How can a small protein grip a site that mixes oily side chains, charged groups and exposed loop backbone? Nonpolar surfaces favor burial, while polar groups pay a price for leaving water unless they find a partner. That is the problem an 84-residue minibinder faces on this target, a predicted GNAT-family N-acyltransferase from Oscillospiraceae, or possibly one domain of it. All structures and binding outcomes here are computed rather than measured.

Target sequence: MYEVKFALGLAMLPDAAAIREAVFMREQGFSDEFDETDKTAHHVVVYDGNRPMATGRTFSENGETYHLGRIAVLKEYRGLHLGALVVQSLEKKALQLGAKKLELSAQVRVKGFYKKLGYMPVGKEYPDEHVPHILMQKNV

Starting binder: GIEVFKEEDLIIYLEPPEPFTPAPYEFEVEYKGGKYYVEVDENENIIDIVEKRAGVSKKEVREKLEEVKEKFLEKAKKEYKKNF

Each candidate makes one or more swaps in the binder and is compared with the best design so far.

Binder Pro17 sits in a loop, resting against target Val110. What does P17A do to binding?

Predicted binding becomes stronger, and the swap is kept. Ala17 only grazes target Arg109, Val110 and Phe113, but binder Pro16 now meets target Gly112 and Phe113, and binder Pro19 reaches target Ile71. Removing the rigid proline may let its neighbors settle closer.

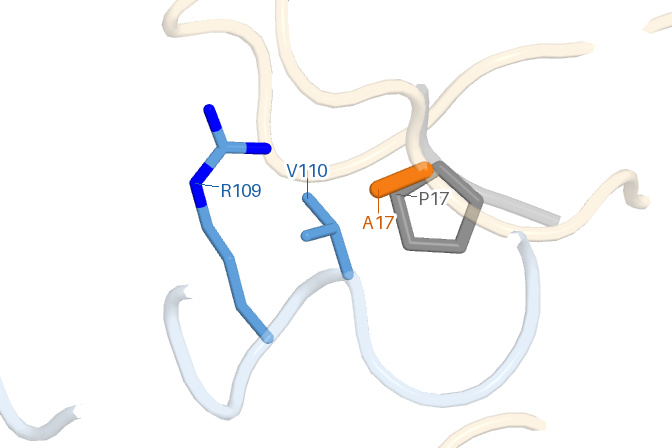
P17A beside target Arg109 and Val110, with the old side chain gray, the new one orange and target residues blue. Each close-up shows one of several predicted models, with close polar atoms joined by dashes; the discussion ignores those that don't recur across predictions.

In the same loop, binder Phe20 nestles among target Ile71, Ala72, Val73, Arg78 and Gly83, while its backbone hydrogen-bonds to target Gln28 and Arg78. Is F20D predicted to bind more strongly?

No, it appears to bind far more weakly, and no reliable complex emerges. A carboxylate is probably a poor substitute for a ring in this largely nonpolar pocket.

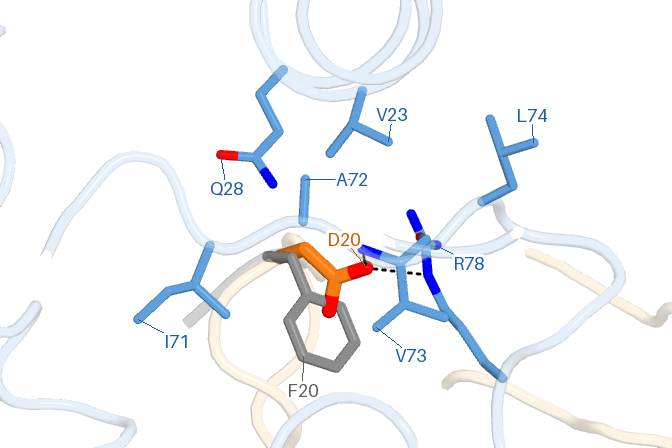
F20D among target Gln28, Ile71, Ala72, Val73 and Arg78.

Binder Pro19 touches target Ile71, Phe113 and Tyr114 beside the pocket holding binder Phe20. On the binder's strands, Glu39 forms a salt bridge with target Arg78, and Lys52 meets target Gly79. Is binding impaired by P19K, F20V, E39D and K52H together?

Yes, severely, in the prediction, and the binder's placement becomes uncertain. Lost nonpolar packing is plausible, but no single swap can be blamed.

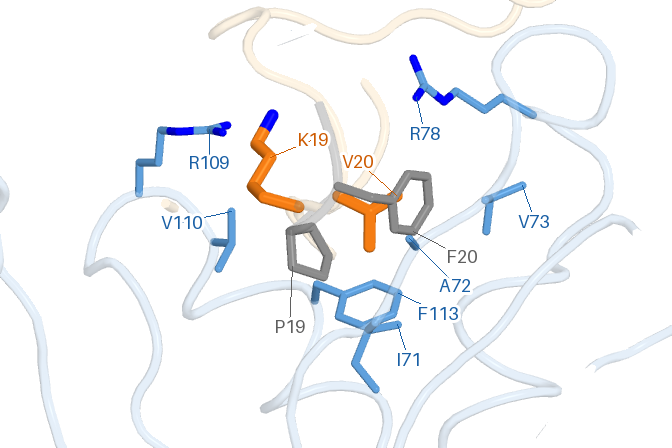
F20V and P19K, overlaid on the earlier pose, near target Ile71, Val73 and Phe113.

Binder Ala17 just brushes target Arg109, Val110 and Phe113. Would I regret ordering A17F?

Probably; predicted binding gets much worse. There is no trustworthy structure to inspect, but the loop may lack room for a ring here.

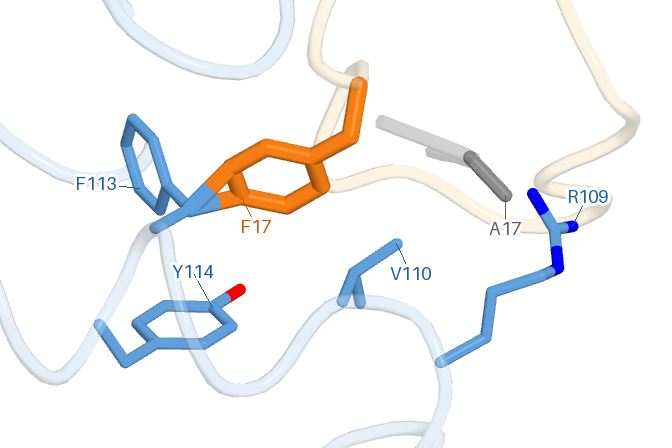
A17F with target Arg109, Val110, Phe113 and Tyr114.

The binder's loop residue Thr21 makes a backbone hydrogen bond to target Arg109. What consequence does T21L have?

Modelled binding becomes much weaker, leaving no dependable pose. A backbone bond does not explain a side-chain preference, though compact, beta-branched threonine may help shape the loop.

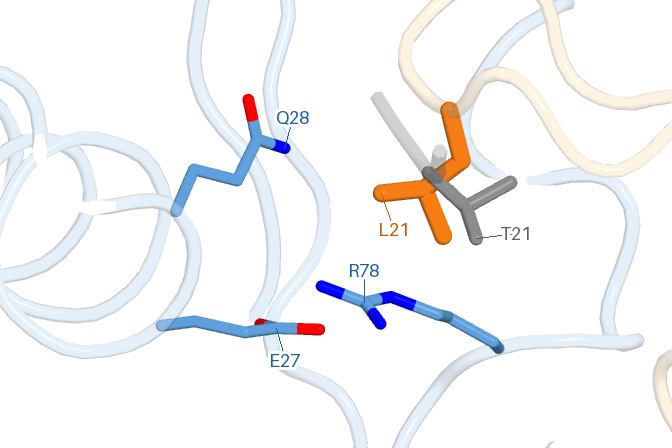
T21L near target Glu27, Gln28 and Arg78.

Binder Ala17 and Pro19 lie by target Phe113, binder Val50 skims target Lys75, Glu76 and Arg78, and binder Lys52 touches target Gly79. Is a candidate with A17F, P19V, V50K and K52T predicted to bind more strongly?

No, it appears far weaker and cannot be placed with confidence. A17F is damaging alone and may suffice to explain this, so little is learned about the others.

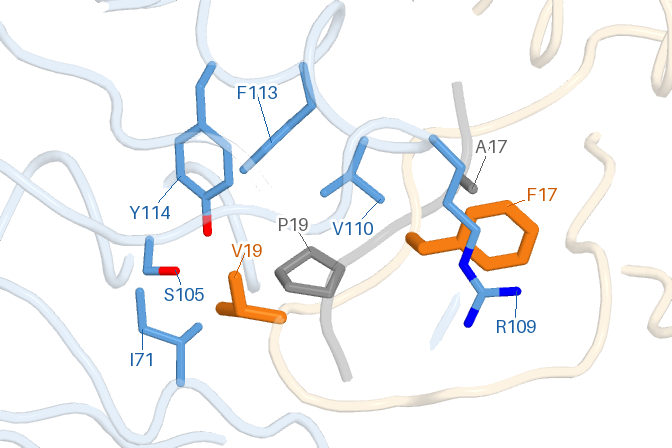
P19V and A17F near target Ile71, Val110, Phe113 and Tyr114.

Asp48, on a binder strand, lies against target Lys75. Does D48N impair binding?

Not at all; predicted binding is greatly enhanced, and D48N joins P17A. Asn48 keeps that contact and adds a hydrogen bond to the lysine's backbone. Binder Ile47 also gains a backbone hydrogen bond to target Lys75, and binder Val50 settles against target Glu76. Unlike aspartate, asparagine has a side chain that can donate a hydrogen bond, which probably helps draw strand and target loop together.

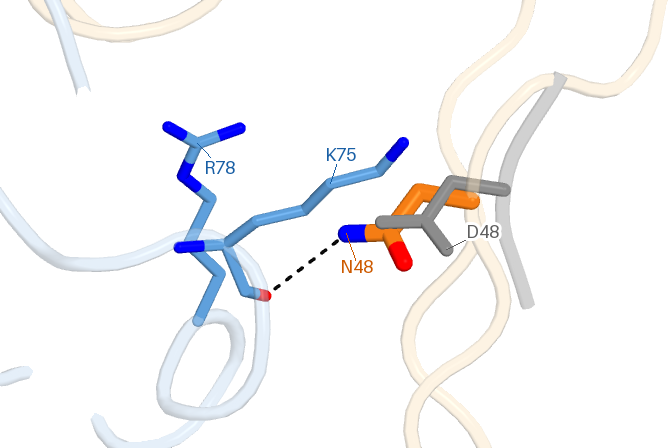
D48N beside target Lys75 and Arg78.

Binder Pro16 touches target Gly112, and binder Tyr37 covers target Arg78 and Gly79. Binder Glu39 pairs with that arginine, while binder Ile47 bonds to target Lys75. Would I regret ordering P16G, Y37D, E39Y and I47V together?

Probably; computed binding is much worse, with no convincing arrangement of the pair. Losing both the tyrosine packing and the salt bridge could matter, as could a floppier loop.

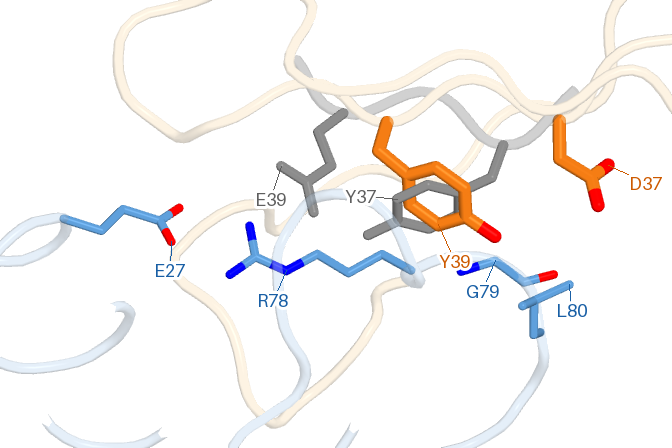
E39Y and Y37D with target Glu27, Arg78, Gly79 and Leu80.

Binder Glu18 leans on target Phe113, and binder Phe84 grazes target Lys111 and Gly112. Binder Phe20 fills the pocket, with binder Tyr37 over target Arg78 and Gly79. What follows from E18R, F20Y, Y37D and F84S?

Binding is predicted to weaken sharply, and the interface is unresolved. A hydroxyl in the pocket or the loss of the ring at binder position 37 might be costly, but the effects cannot be separated.

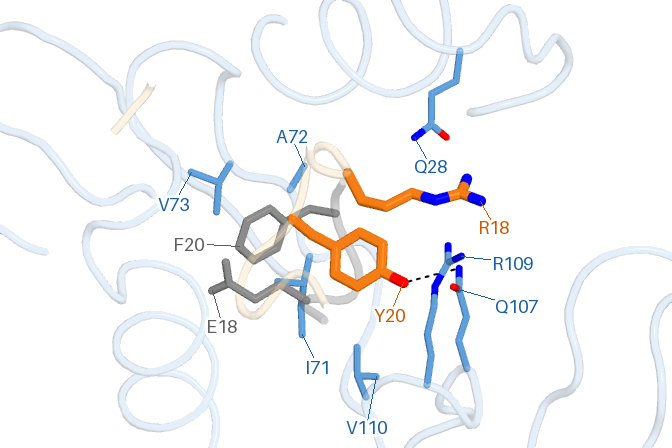
F20Y and E18R near target Gln28, Ile71, Val73 and Arg109.

Binder Tyr37 reaches from its strand to target Arg78 and Gly79. Is Y37K alone expected to bind more strongly?

No, it appears much weaker, without a reliable pose. Lysine probably gives up broad, flat packing while bringing a positive charge toward the arginine.

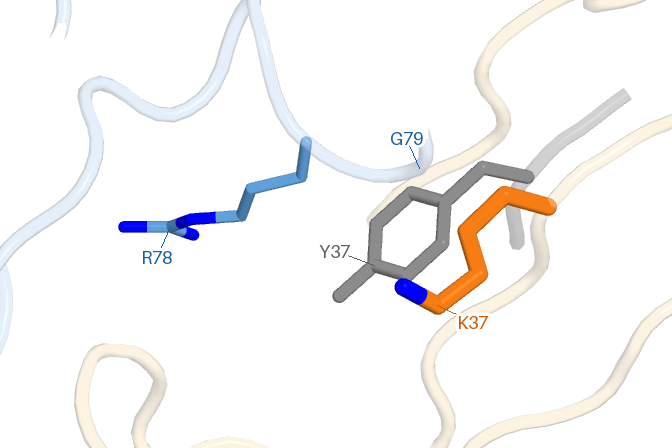
Y37K beside target Arg78 and Gly79.

Binder Lys52 now touches target Gly79 and hydrogen-bonds to its backbone. Is binding impaired by K52H?

No, predicted binding is roughly preserved, though the swap is not adopted. His52 bonds to the backbone of target Arg78 instead and lies against target Gly79 and Leu80, apparently an even trade.

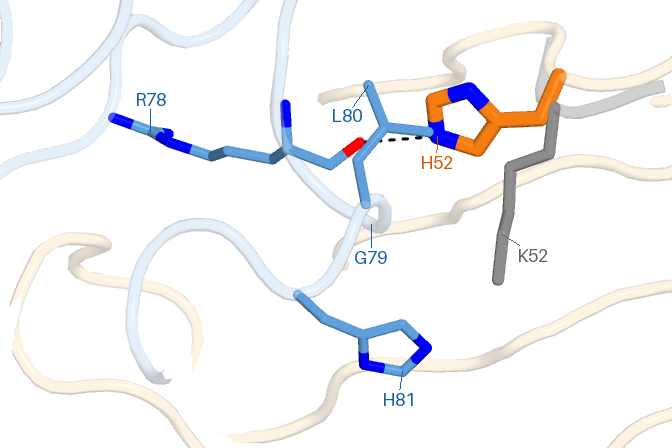
K52H with target Arg78, Gly79, Leu80 and His81.

In the best design so far, binder Thr21 rests on target Arg78 and makes its backbone bond to target Arg109. Is T21Q something I'd regret ordering?

Probably; modelled binding gets far worse. Gln21 keeps both interactions, but binder Phe20 loses its backbone bond to target Gln28, binder Pro16 leaves target Gly112, and binder Lys52 stops pressing on target Gly79. As with leucine, a longer side chain may disturb how the loop sits.

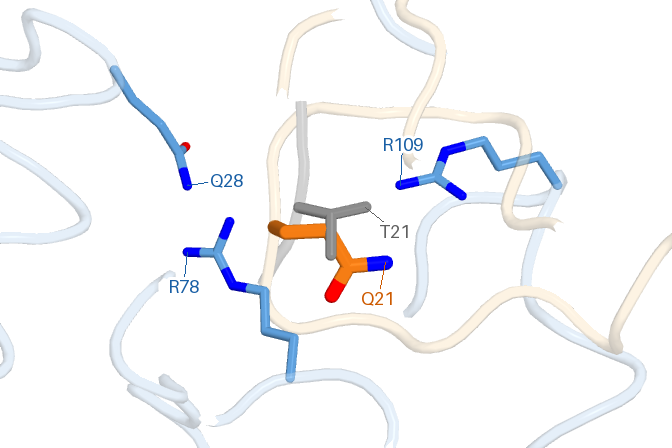
T21Q near target Gln28, Arg78 and Arg109.

Binder Pro24 brushes target Arg109, and binder Phe84 skims target Lys111 and Gly112. Binder Glu39 pairs with target Arg78, and binder Val50 contacts target Glu76. What do P24V, E39D, V50T and F84L do to binding?

It becomes much weaker in the prediction, and the docking is uncertain. The shorter aspartate may struggle to reach the arginine, although E39D is never tested alone.

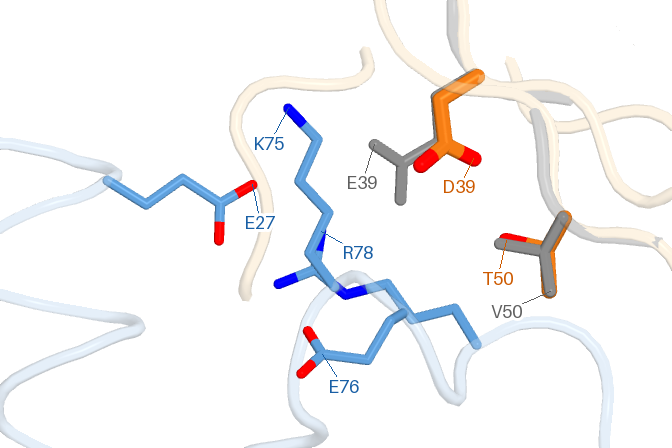
V50T and E39D, overlaid on the earlier pose, with target Glu27, Lys75, Glu76 and Arg78.

Binder Ala17 and Glu18 adjoin target Phe113, binder Phe20 occupies the pocket, and binder Asn48 bonds to target Lys75. Are A17Y, E18S, F20H and N48Y together predicted to strengthen binding?

No, the candidate appears far weaker and yields no credible complex. Crowding in the loop, a more polar ring in the pocket and loss of the asparagine's bond are all possible causes.

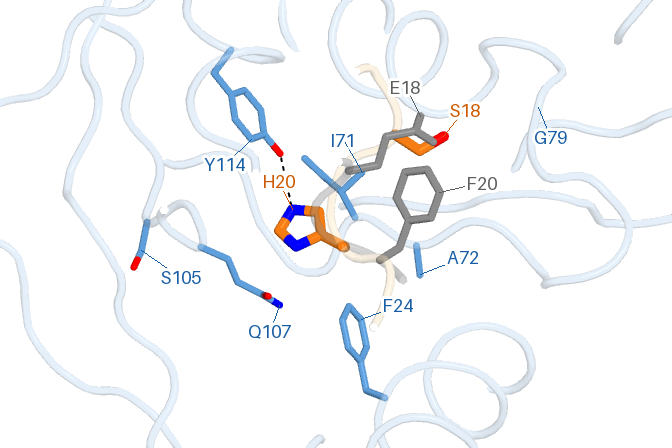
F20H and E18S near target Phe24, Ile71, Ala72 and Tyr114.

Binder Glu18 lies against target Phe113. Does E18S by itself impair binding?

No, computed binding is about the same, and glutamate stays. Ser18 only brushes target Arg109, Val110 and Phe113, while binder Phe20 trades contact with target Gly83 for target Phe113. The long acidic side chain seems dispensable, which points to the other swaps in the previous candidate.

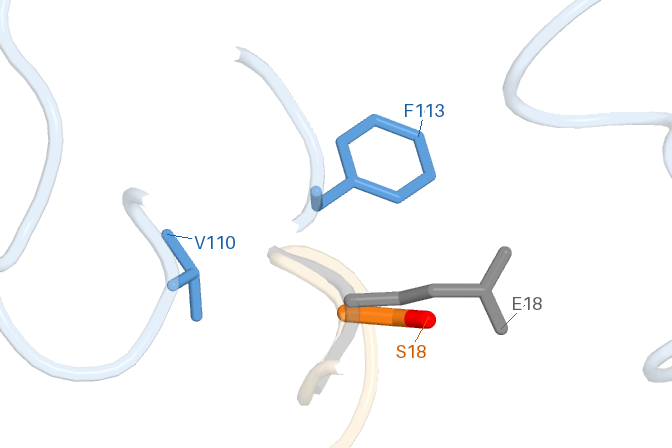
E18S beside target Val110 and Phe113.

Binder Pro22 rests on target Glu27 and Gln28, binder Pro24 grazes target Arg109, and binder Lys52 bonds to target Gly79. Lys78, in the binder's helix, has no lasting target contact. Would I regret ordering P22M, P24E, K52H and K78E?

No, predicted binding improves, and all four are kept. Met22 and Glu24 touch the same partners as before, and Glu78 still has none. His52 again bonds to the backbone of target Arg78 and meets target Gly79 and Leu80. Since K52H alone changes little, the gain probably involves the other swaps or the combination; the contacts do not explain it.

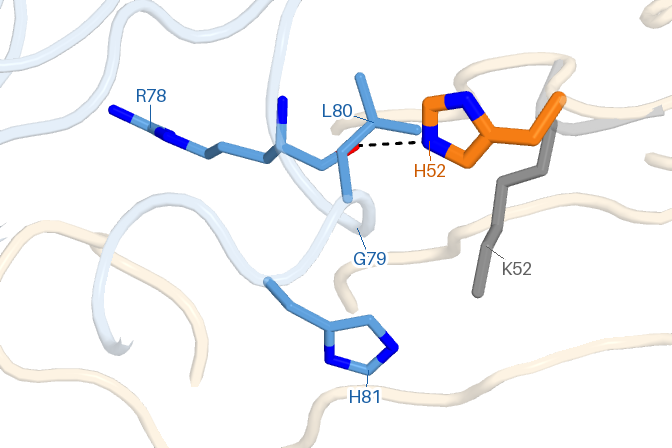
K52H near target Arg78, Gly79, Leu80 and His81.

Which design comes out best overall?

This last candidate does. It carries P17A, P22M, P24E, D48N, K52H and K78E, has a confidently modelled interface, and is predicted to bind far better than the starting design.

Final binder: GIEVFKEEDLIIYLEPAEPFTMAEYEFEVEYKGGKYYVEVDENENIINIVEHRAGVSKKEVREKLEEVKEKFLEKAKEEYKKNF

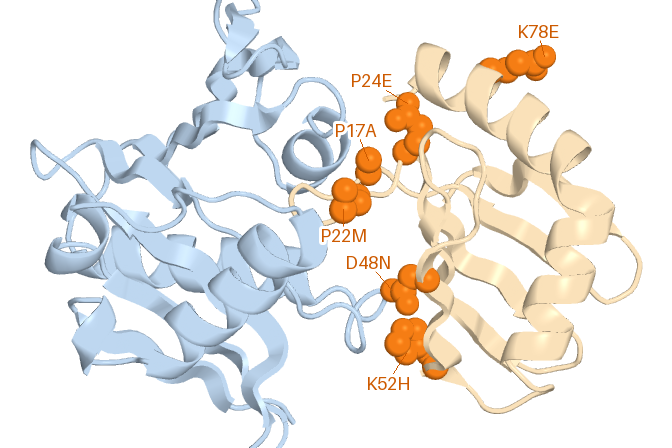
The whole final complex, with the target pale blue, the binder pale orange and side chains that differ from the start as orange spheres.

What does this target want from a binder?

The predictions favor a closely fitted loop, with binder Phe20 in the pocket around target Ile71, Ala72 and Val73, and binder Pro19 against target Phe113 and Tyr114, though that proline is never varied alone. Among the residues tried, small alanine suits binder position 17 and compact threonine suits 21, while 18 accepts glutamate or serine.

Along the binder's strands, they favor partners for the target loop from Lys75 to Leu80. The binder supplies a neutral hydrogen-bond donor in Asn48, an aromatic face in Tyr37, and either lysine or histidine at position 52 to bond with target backbone. Binder Glu39 retains its salt bridge to target Arg78, though its separate worth is untested.

The predictions argue against an acid at binder position 20, a bulky ring at 17, longer side chains at 21 and lysine at 37. Every candidate that replaces binder Phe20 or Tyr37 is expected to bind far more weakly, so both rings are best left in place.